Side-chain changes in a minibinder against a Bradyrhizobium response regulator

The target is a response regulator from Bradyrhizobium.

Target sequence: MHLGHCQETSPGSTIVLVEDEDLLRELLEETLVEAGYGVLSTASGEEAAGLLNRGSVPRVLVTDVNLGRARMDGWEVARVARAIDPGCAILYVSGDSAHRWATEGVPQSVLLAKPFAPAQLVEAIWGLLTRSGSIPS

Starting minibinder sequence: SREEFIRRIEDLMASLFRSFQRNLRDALEELEAELGGSPDVPAKAAEIRRAYAEGFATYLTQMKQVFERILARRDRAAQ

Here is the predicted structure of the unmutated complex.
Amino acid sequence: MHLGHCQETSPGSTIVLVEDEDLLRELLEETLVEAGYGVLSTASGEEAAGLLNRGSVPRVLVTDVNLGRARMDGWEVARVARAIDPGCAILYVSGDSAHRWATEGVPQSVLLAKPFAPAQLVEAIWGLLTRSGSIPS
Amino acid sequence: SREEFIRRIEDLMASLFRSFQRNLRDALEELEAELGGSPDVPAKAAEIRRAYAEGFATYLTQMKQVFERILARRDRAAQ
Repeated sequence: MHLGHCQETSPGSTIVLVEDEDLLRELLEETLVEAGYGVLSTASGEEAAGLLNRGSVPRVLVTDVNLGRARMDGWEVARVARAIDPGCAILYVSGDSAHRWATEGVPQSVLLAKPFAPAQLVEAIWGLLTRSGSIPS
Repeated sequence: SREEFIRRIEDLMASLFRSFQRNLRDALEELEAELGGSPDVPAKAAEIRRAYAEGFATYLTQMKQVFERILARRDRAAQ
């Protein structure tokens, strides 16, 4: 299951974070860094897709669904990630789009509804990492 | 500026508080829709209000800790 040469597992795994709201992005980044993850923060779906296409596919993609409606939303970013690495774990964060998750969400993804506490974010990621493969202790 | 960043934090926290209030209101409306008229409604409503208040208090504590770390980091970067 966990066969890629490019992916790290466990604490220290790389997360790509996609959040267009600056303050929320900083809050999420701080939460994940404090939990021990490496974080590549992006402010738009286009920026995230650029990273992914250049080979920066993370162990976990954390993306807000609504990214300001420019061109690329979180549903599309997740599809790009999975097209490149089917094993990429996907966590969506959403204020009002939870009802769309059943039809738009990639398989075996998780959605975390806003508002959520920092601990809930960390727990959701831990759950994804445990579910998609063994995490060395 | 630091003052502007703190004001943005306060605005975000106010918005999140309104989301918690909305969720509580929705939960109480659902209770009434399902069990309105039951003698159990006042006790169940009190339990819901207590659970939401406890959850919000925990949420506030965790958010404040994260924002304190962010502010400390930003203060160091400004020096």

Every structure and every shift in binding described here is predicted, not measured.

1. V66Y is predicted to make the binder looser than the running best, at this point the starting design. Val66, on the binder's second helix, sits against target Leu27, Glu30 and Pro118. With tyrosine there, the binder has no reliably modelled position on the target. A space that suits a small branched side chain probably cannot take a long aromatic one. Val66 stays.

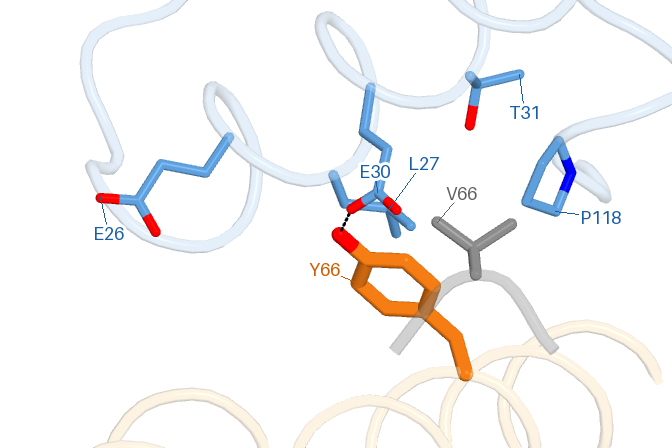
V66Y, with the old side chain in gray, the new one in orange, and target Glu26, Leu27, Glu30, Thr31 and Pro118 in blue. Each close-up shows one of several predicted models, with close polar atoms joined by dashes; some don't hold up in repeat predictions, and the text doesn't count them.

2. The bottom line on I70W is much poorer predicted binding. Binder Ile70, a turn beyond Val66, lies across Glu26, Leu27 and Glu30 of a target helix. The tryptophan variant yields no trustworthy complex, so its contacts are unknown. One inference is that the double ring is too bulky to let the helices lie together. Ile70 is kept.

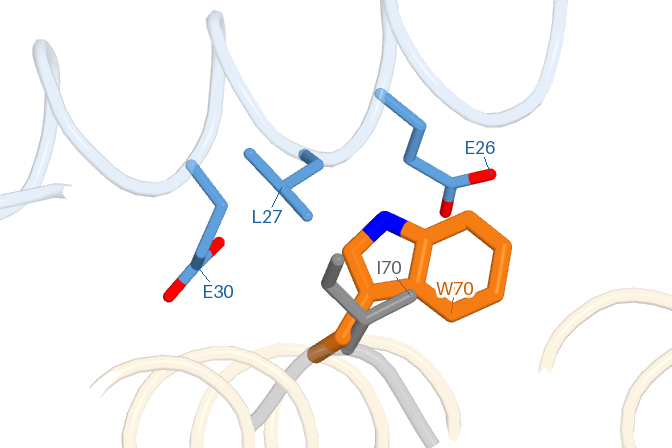
I70W, with the variant laid onto the earlier design's pose, beside target Glu26, Leu27 and Glu30.

3. With Y59A in place, the binder is predicted to outperform the running best by a wide margin. Tyr59, on the second helix, rests on the target loop formed by Pro115, Phe116 and Ala117. Alanine still touches Phe116 and Ala117, while binder Phe56 now reaches Pro115. Packing is lost between binder Arg8 and target Leu23, and between binder Arg69 and target Glu30. The tyrosine may crowd the loop, whereas a methyl group lets the helix settle against it. Y59A is carried forward.

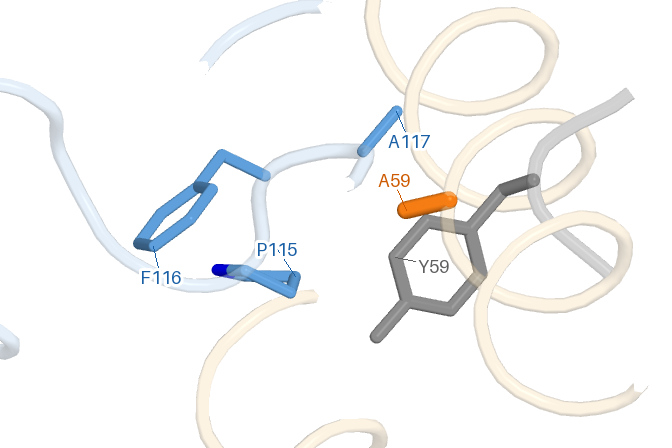
Y59A beside target Pro115, Phe116 and Ala117.

4. The computed affinity of the F67L+R73Y variant comes out far behind that of the running best. On the second helix, Phe67 covers target Leu23 and Leu27, and Arg73 forms a salt bridge with target Glu30. How the variant would dock is uncertain. Leucine offers less hydrophobic surface and tyrosine lacks the positive charge, so either change could be responsible. Neither is kept.

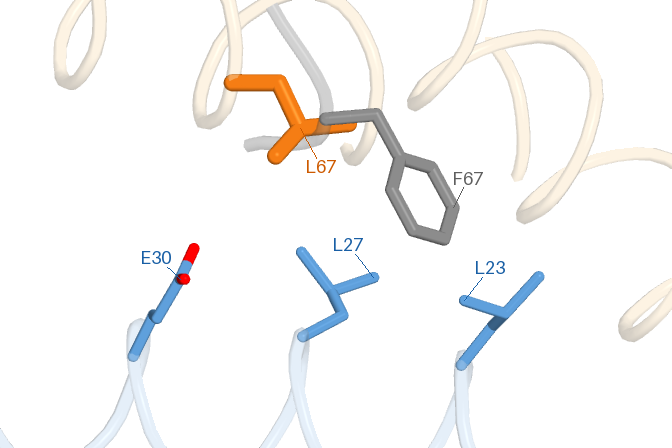
F67L beside target Leu23, Leu27 and Glu30.

5. F67Q is expected to make the binder far looser than the running best. This time the ring covering target Leu23 and Leu27 is replaced on its own, and again no dependable bound arrangement emerges. A polar amide is a poor partner for leucines. Together with the previous variant, this suggests that binder position 67 needs a large hydrophobic side chain. Phe67 stays.

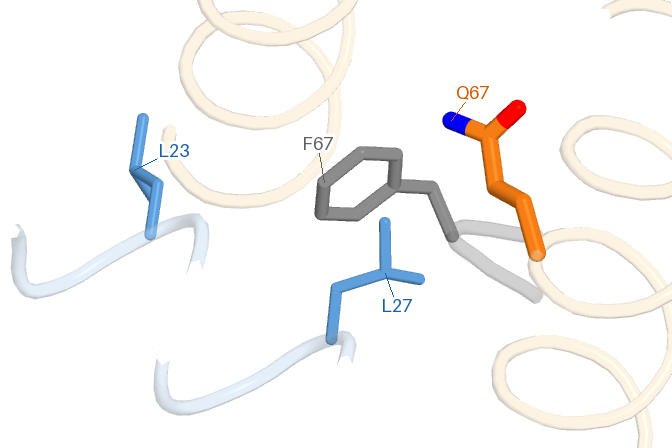
F67Q beside target Leu23 and Leu27.

6. For L16V, the bottom line is that predicted binding is essentially unaffected. Leu16, on the first helix, leans on target Pro115. The shorter valine only grazes that proline, and binder Phe56 loses its contact with it too. The contacts do not explain why this thinner packing costs so little. The running best keeps Leu16.

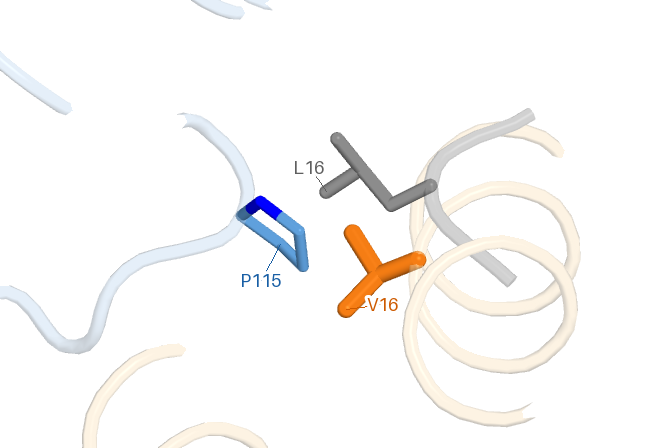
L16V beside target Pro115.

7. With R8V in place, the modelled binder falls far short of the running best. Arg8, on the first helix, only brushes target Asp22 and Leu23, yet the valine variant cannot be placed with confidence. Such light contacts do not account for the drop. Arginine may complement this acidic part of the target, as its salt bridge to Glu21 in the starting design suggests, and valine is also a poorer helix former. Arg8 stays.

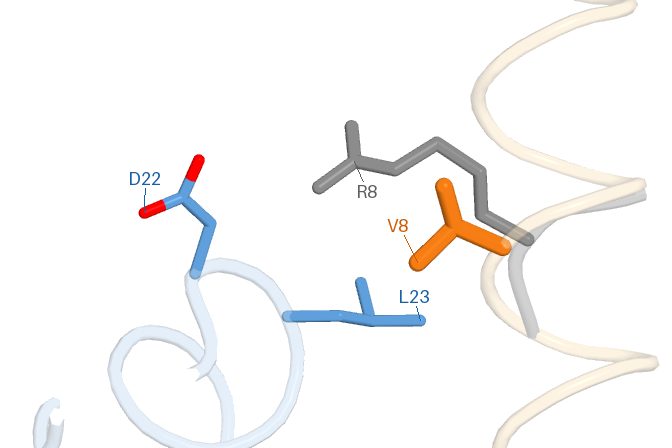
R8V, with the variant laid onto the earlier design's pose, near target Asp22 and Leu23.

8. The predicted affinity of the I9F variant, set against the running best, comes out ahead. Ile9, on the first helix, touches target Leu23, and phenylalanine keeps that partner. Binder Ile70 also picks up a contact with target Leu27, one it shows in the starting design as well. The broader ring plausibly fills the space around these leucines more completely. I9F joins Y59A in the running best.

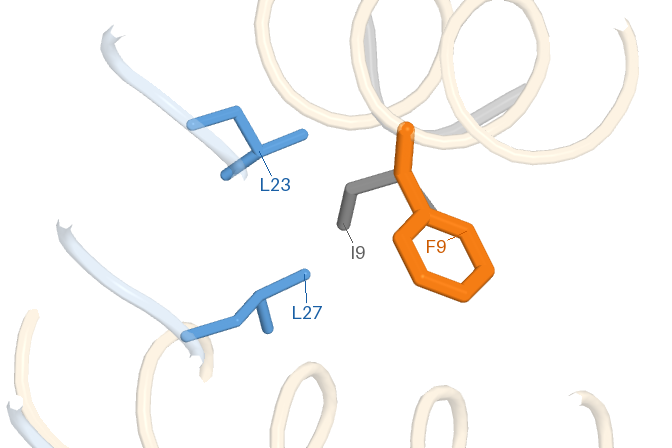
I9F beside target Leu23 and Leu27.

9. L12I is predicted to loosen binding relative to the running best. Leu12, on the first helix, nestles against target Leu23 and Leu24. Isoleucine keeps both and adds target Glu21, so lost contacts are not the explanation. Its branch next to the backbone may fit this spot, or the helix itself, less comfortably. Touching more of the target does not necessarily help, and Leu12 stays.

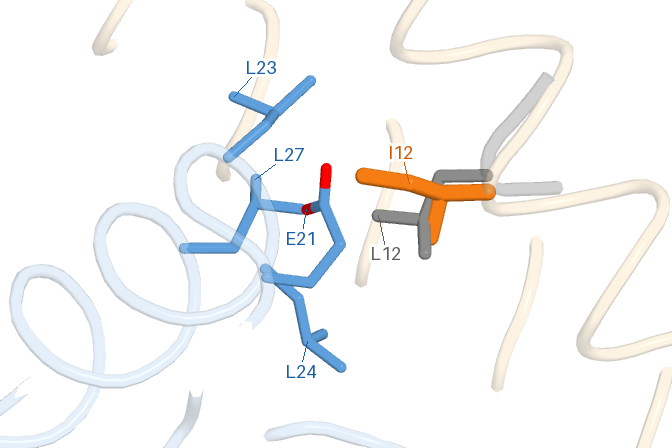
L12I among target Glu21, Leu23, Leu24 and Leu27.

10. The verdict on N23E+I70F is much poorer computed binding. Asn23, on the binder's first helix, hydrogen-bonds to the backbone of target Lys114, while binder Ile70 meets target Glu26, Leu27 and Glu30. The variant's placement is too uncertain to read contacts from. Glutamate cannot donate a hydrogen bond as asparagine can, and phenylalanine may crowd position 70 as tryptophan seems to, but the effects cannot be separated. Both changes are dropped.

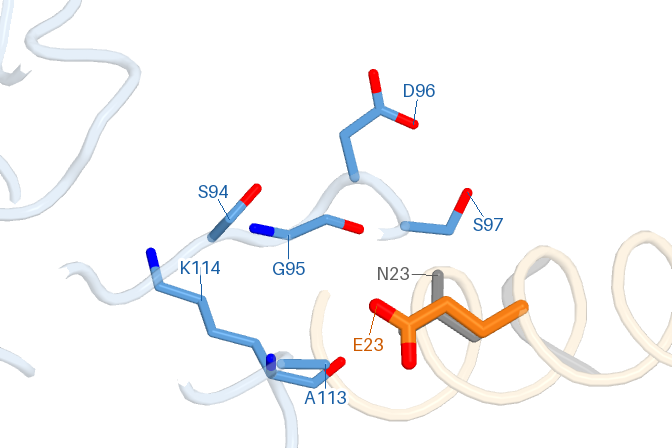
N23E, with the variant laid onto the earlier design's pose, near target Gly95, Asp96, Ala113 and Lys114.

11. With S19E in place, the binder roughly matches the running best in predicted affinity. Ser19, on the first helix, makes only glancing contact with target Gly95, Lys114 and Pro115. Glutamate reaches far enough to lie against Lys114, but no salt bridge appears. Any attraction may be offset by the cost of drawing a charge away from water. Ser19 remains in the running best.

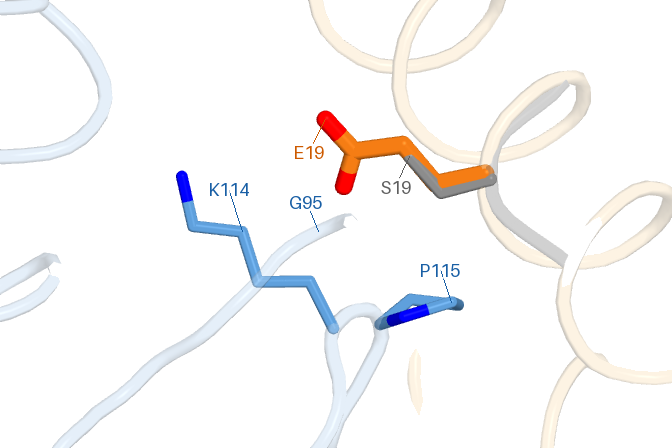
S19E beside target Gly95, Lys114 and Pro115.

12. The modelled affinity of the L12Y variant comes out behind that of the running best. Tyrosine leaves the leucine's partners, target Leu23 and Leu24, to meet Pro115 and hydrogen-bond to the backbone of Phe116. Elsewhere, binder Arg8, Leu16 and Arg69 gain packing on target Leu23, Phe116 and Glu30, respectively. However, binder Leu16 and Asn23 let go of target Lys114, and binder Phe20 leaves target Pro115. The larger ring seems to shift the interface, and the new contacts apparently do not repay the losses. Leu12 is kept.

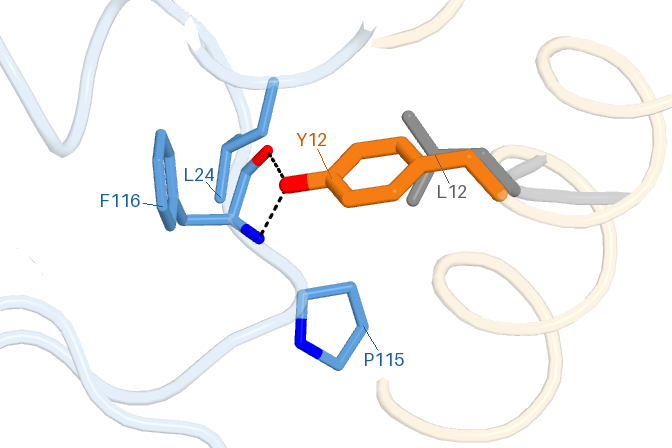
L12Y, with the old binder laid onto the new pose, near target Leu24, Pro115 and Phe116.

13. S19L+F20N is expected to make the binder tighter than the running best. Where Ser19 only skims the target's loops, leucine packs against Gly95 and Lys114. Next door on the first helix, asparagine keeps the contact that Phe20 makes with target Pro115. Binder Leu16 loses target Lys114, and binder Ala59 loses a contact with target Pro115. The gain could come from added nonpolar packing at position 19, reduced bulk at position 20, or both, since neither change is tested alone. Both are carried forward.

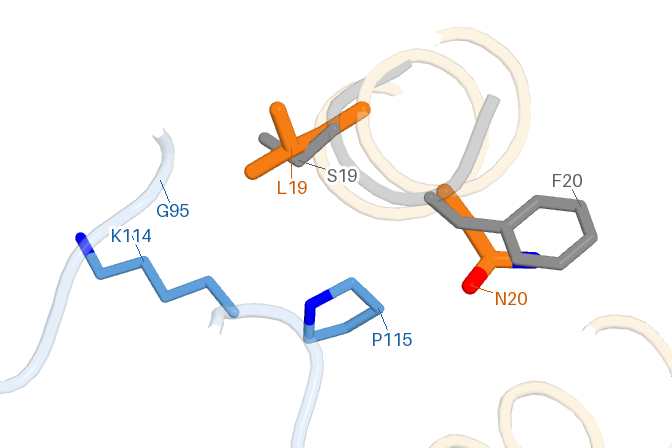
S19L+F20N beside target Gly95, Lys114 and Pro115.

14. The bottom line on Q62W+R73N is far weaker predicted binding. Gln62, on the second helix, rests on target Pro118 and hydrogen-bonds to the backbone of Ala119. Tryptophan keeps the packing but not the hydrogen bond. Binder Asn73 has no lasting contact with the target, so the salt bridge to Glu30 is gone. Binder Leu16, Ala59 and Arg69 also lose packing on target Pro115, Ala117 and Glu34, respectively. Each change removes a polar anchor, and either could drive the decline. Neither is kept.

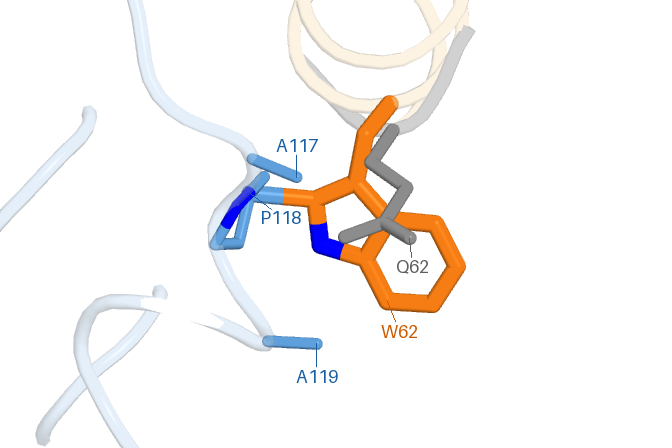
Q62W beside target Ala117, Pro118 and Ala119.

15. With Q62W+I70H in place, the binder is computed to underperform the running best by a large margin. The changes replace the glutamine that bonds to target Ala119 and the isoleucine that spans target Glu26, Leu27 and Glu30, and no convincing complex results. Q62W is a suspect because the previous variant shares it, but every ring tried at binder position 70 also accompanies a large drop. The cause stays unresolved, and Gln62 and Ile70 remain.

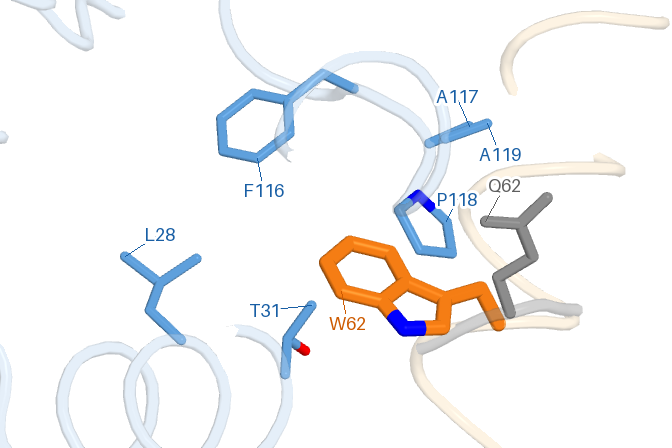
Q62W among target Leu28, Thr31, Phe116, Ala117, Pro118 and Ala119.

16. The predicted affinity of the F5G variant comes out about even with the running best. Phe5, near the start of the first helix, touches target Leu23. Glycine makes no consistent contact, and binder Met63 loses its packing on target Leu27. The ring may be dispensable because binder Phe9, Leu12 and Phe67 also cover Leu23. With no clear gain, Phe5 stays.

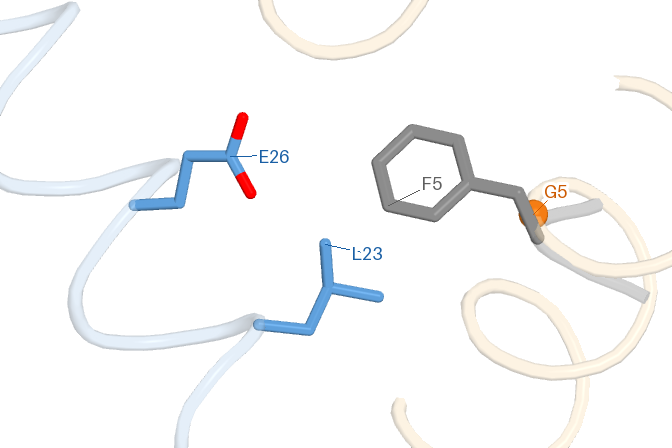
F5G beside target Leu23 and Glu26.

The best design overall is variant 13, which carries I9F+S19L+F20N+Y59A. It is predicted to bind far better than the starting design, and its interface is modelled with confidence.

Final sequence: SREEFIRRFEDLMASLFRLNQRNLRDALEELEAELGGSPDVPAKAAEIRRAYAEGFATALTQMKQVFERILARRDRAAQ

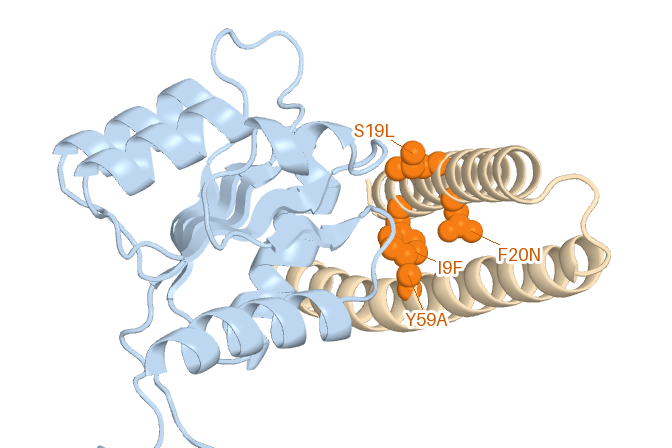
The whole final complex, with the target in pale blue, the binder in pale orange and the side chains that differ from the start as orange spheres.

The predictions favor a binder that covers target Leu23, Leu24 and Leu27 with well-fitted hydrophobic side chains. That means phenylalanine at binder positions 9 and 67, leucine rather than isoleucine or tyrosine at 12, and compact aliphatic residues at 66 and 70, with Met63 alongside. Against the target loop from Lys114 to Ala117, they favor alanine over tyrosine at binder position 59, with Phe56 reaching the loop, and the pairing of Leu19 with Asn20.

Polar contacts surround this core in the favored model. Binder Asn23 and Gln62 hydrogen-bond to the target backbone at Lys114 and Ala119, and binder Arg22, Arg69 and Arg73 pair with target Asp96, Glu34 and Glu30, respectively, although no variant isolates their individual worth. Binder Arg8 is also favored despite its slight contact, whereas positions 5 and 16 tolerate smaller residues. The predictions argue against bulky rings at binder positions 12, 59, 66 and 70, against a polar side chain at 67, and against giving up the polar anchors at 62 and 73 together.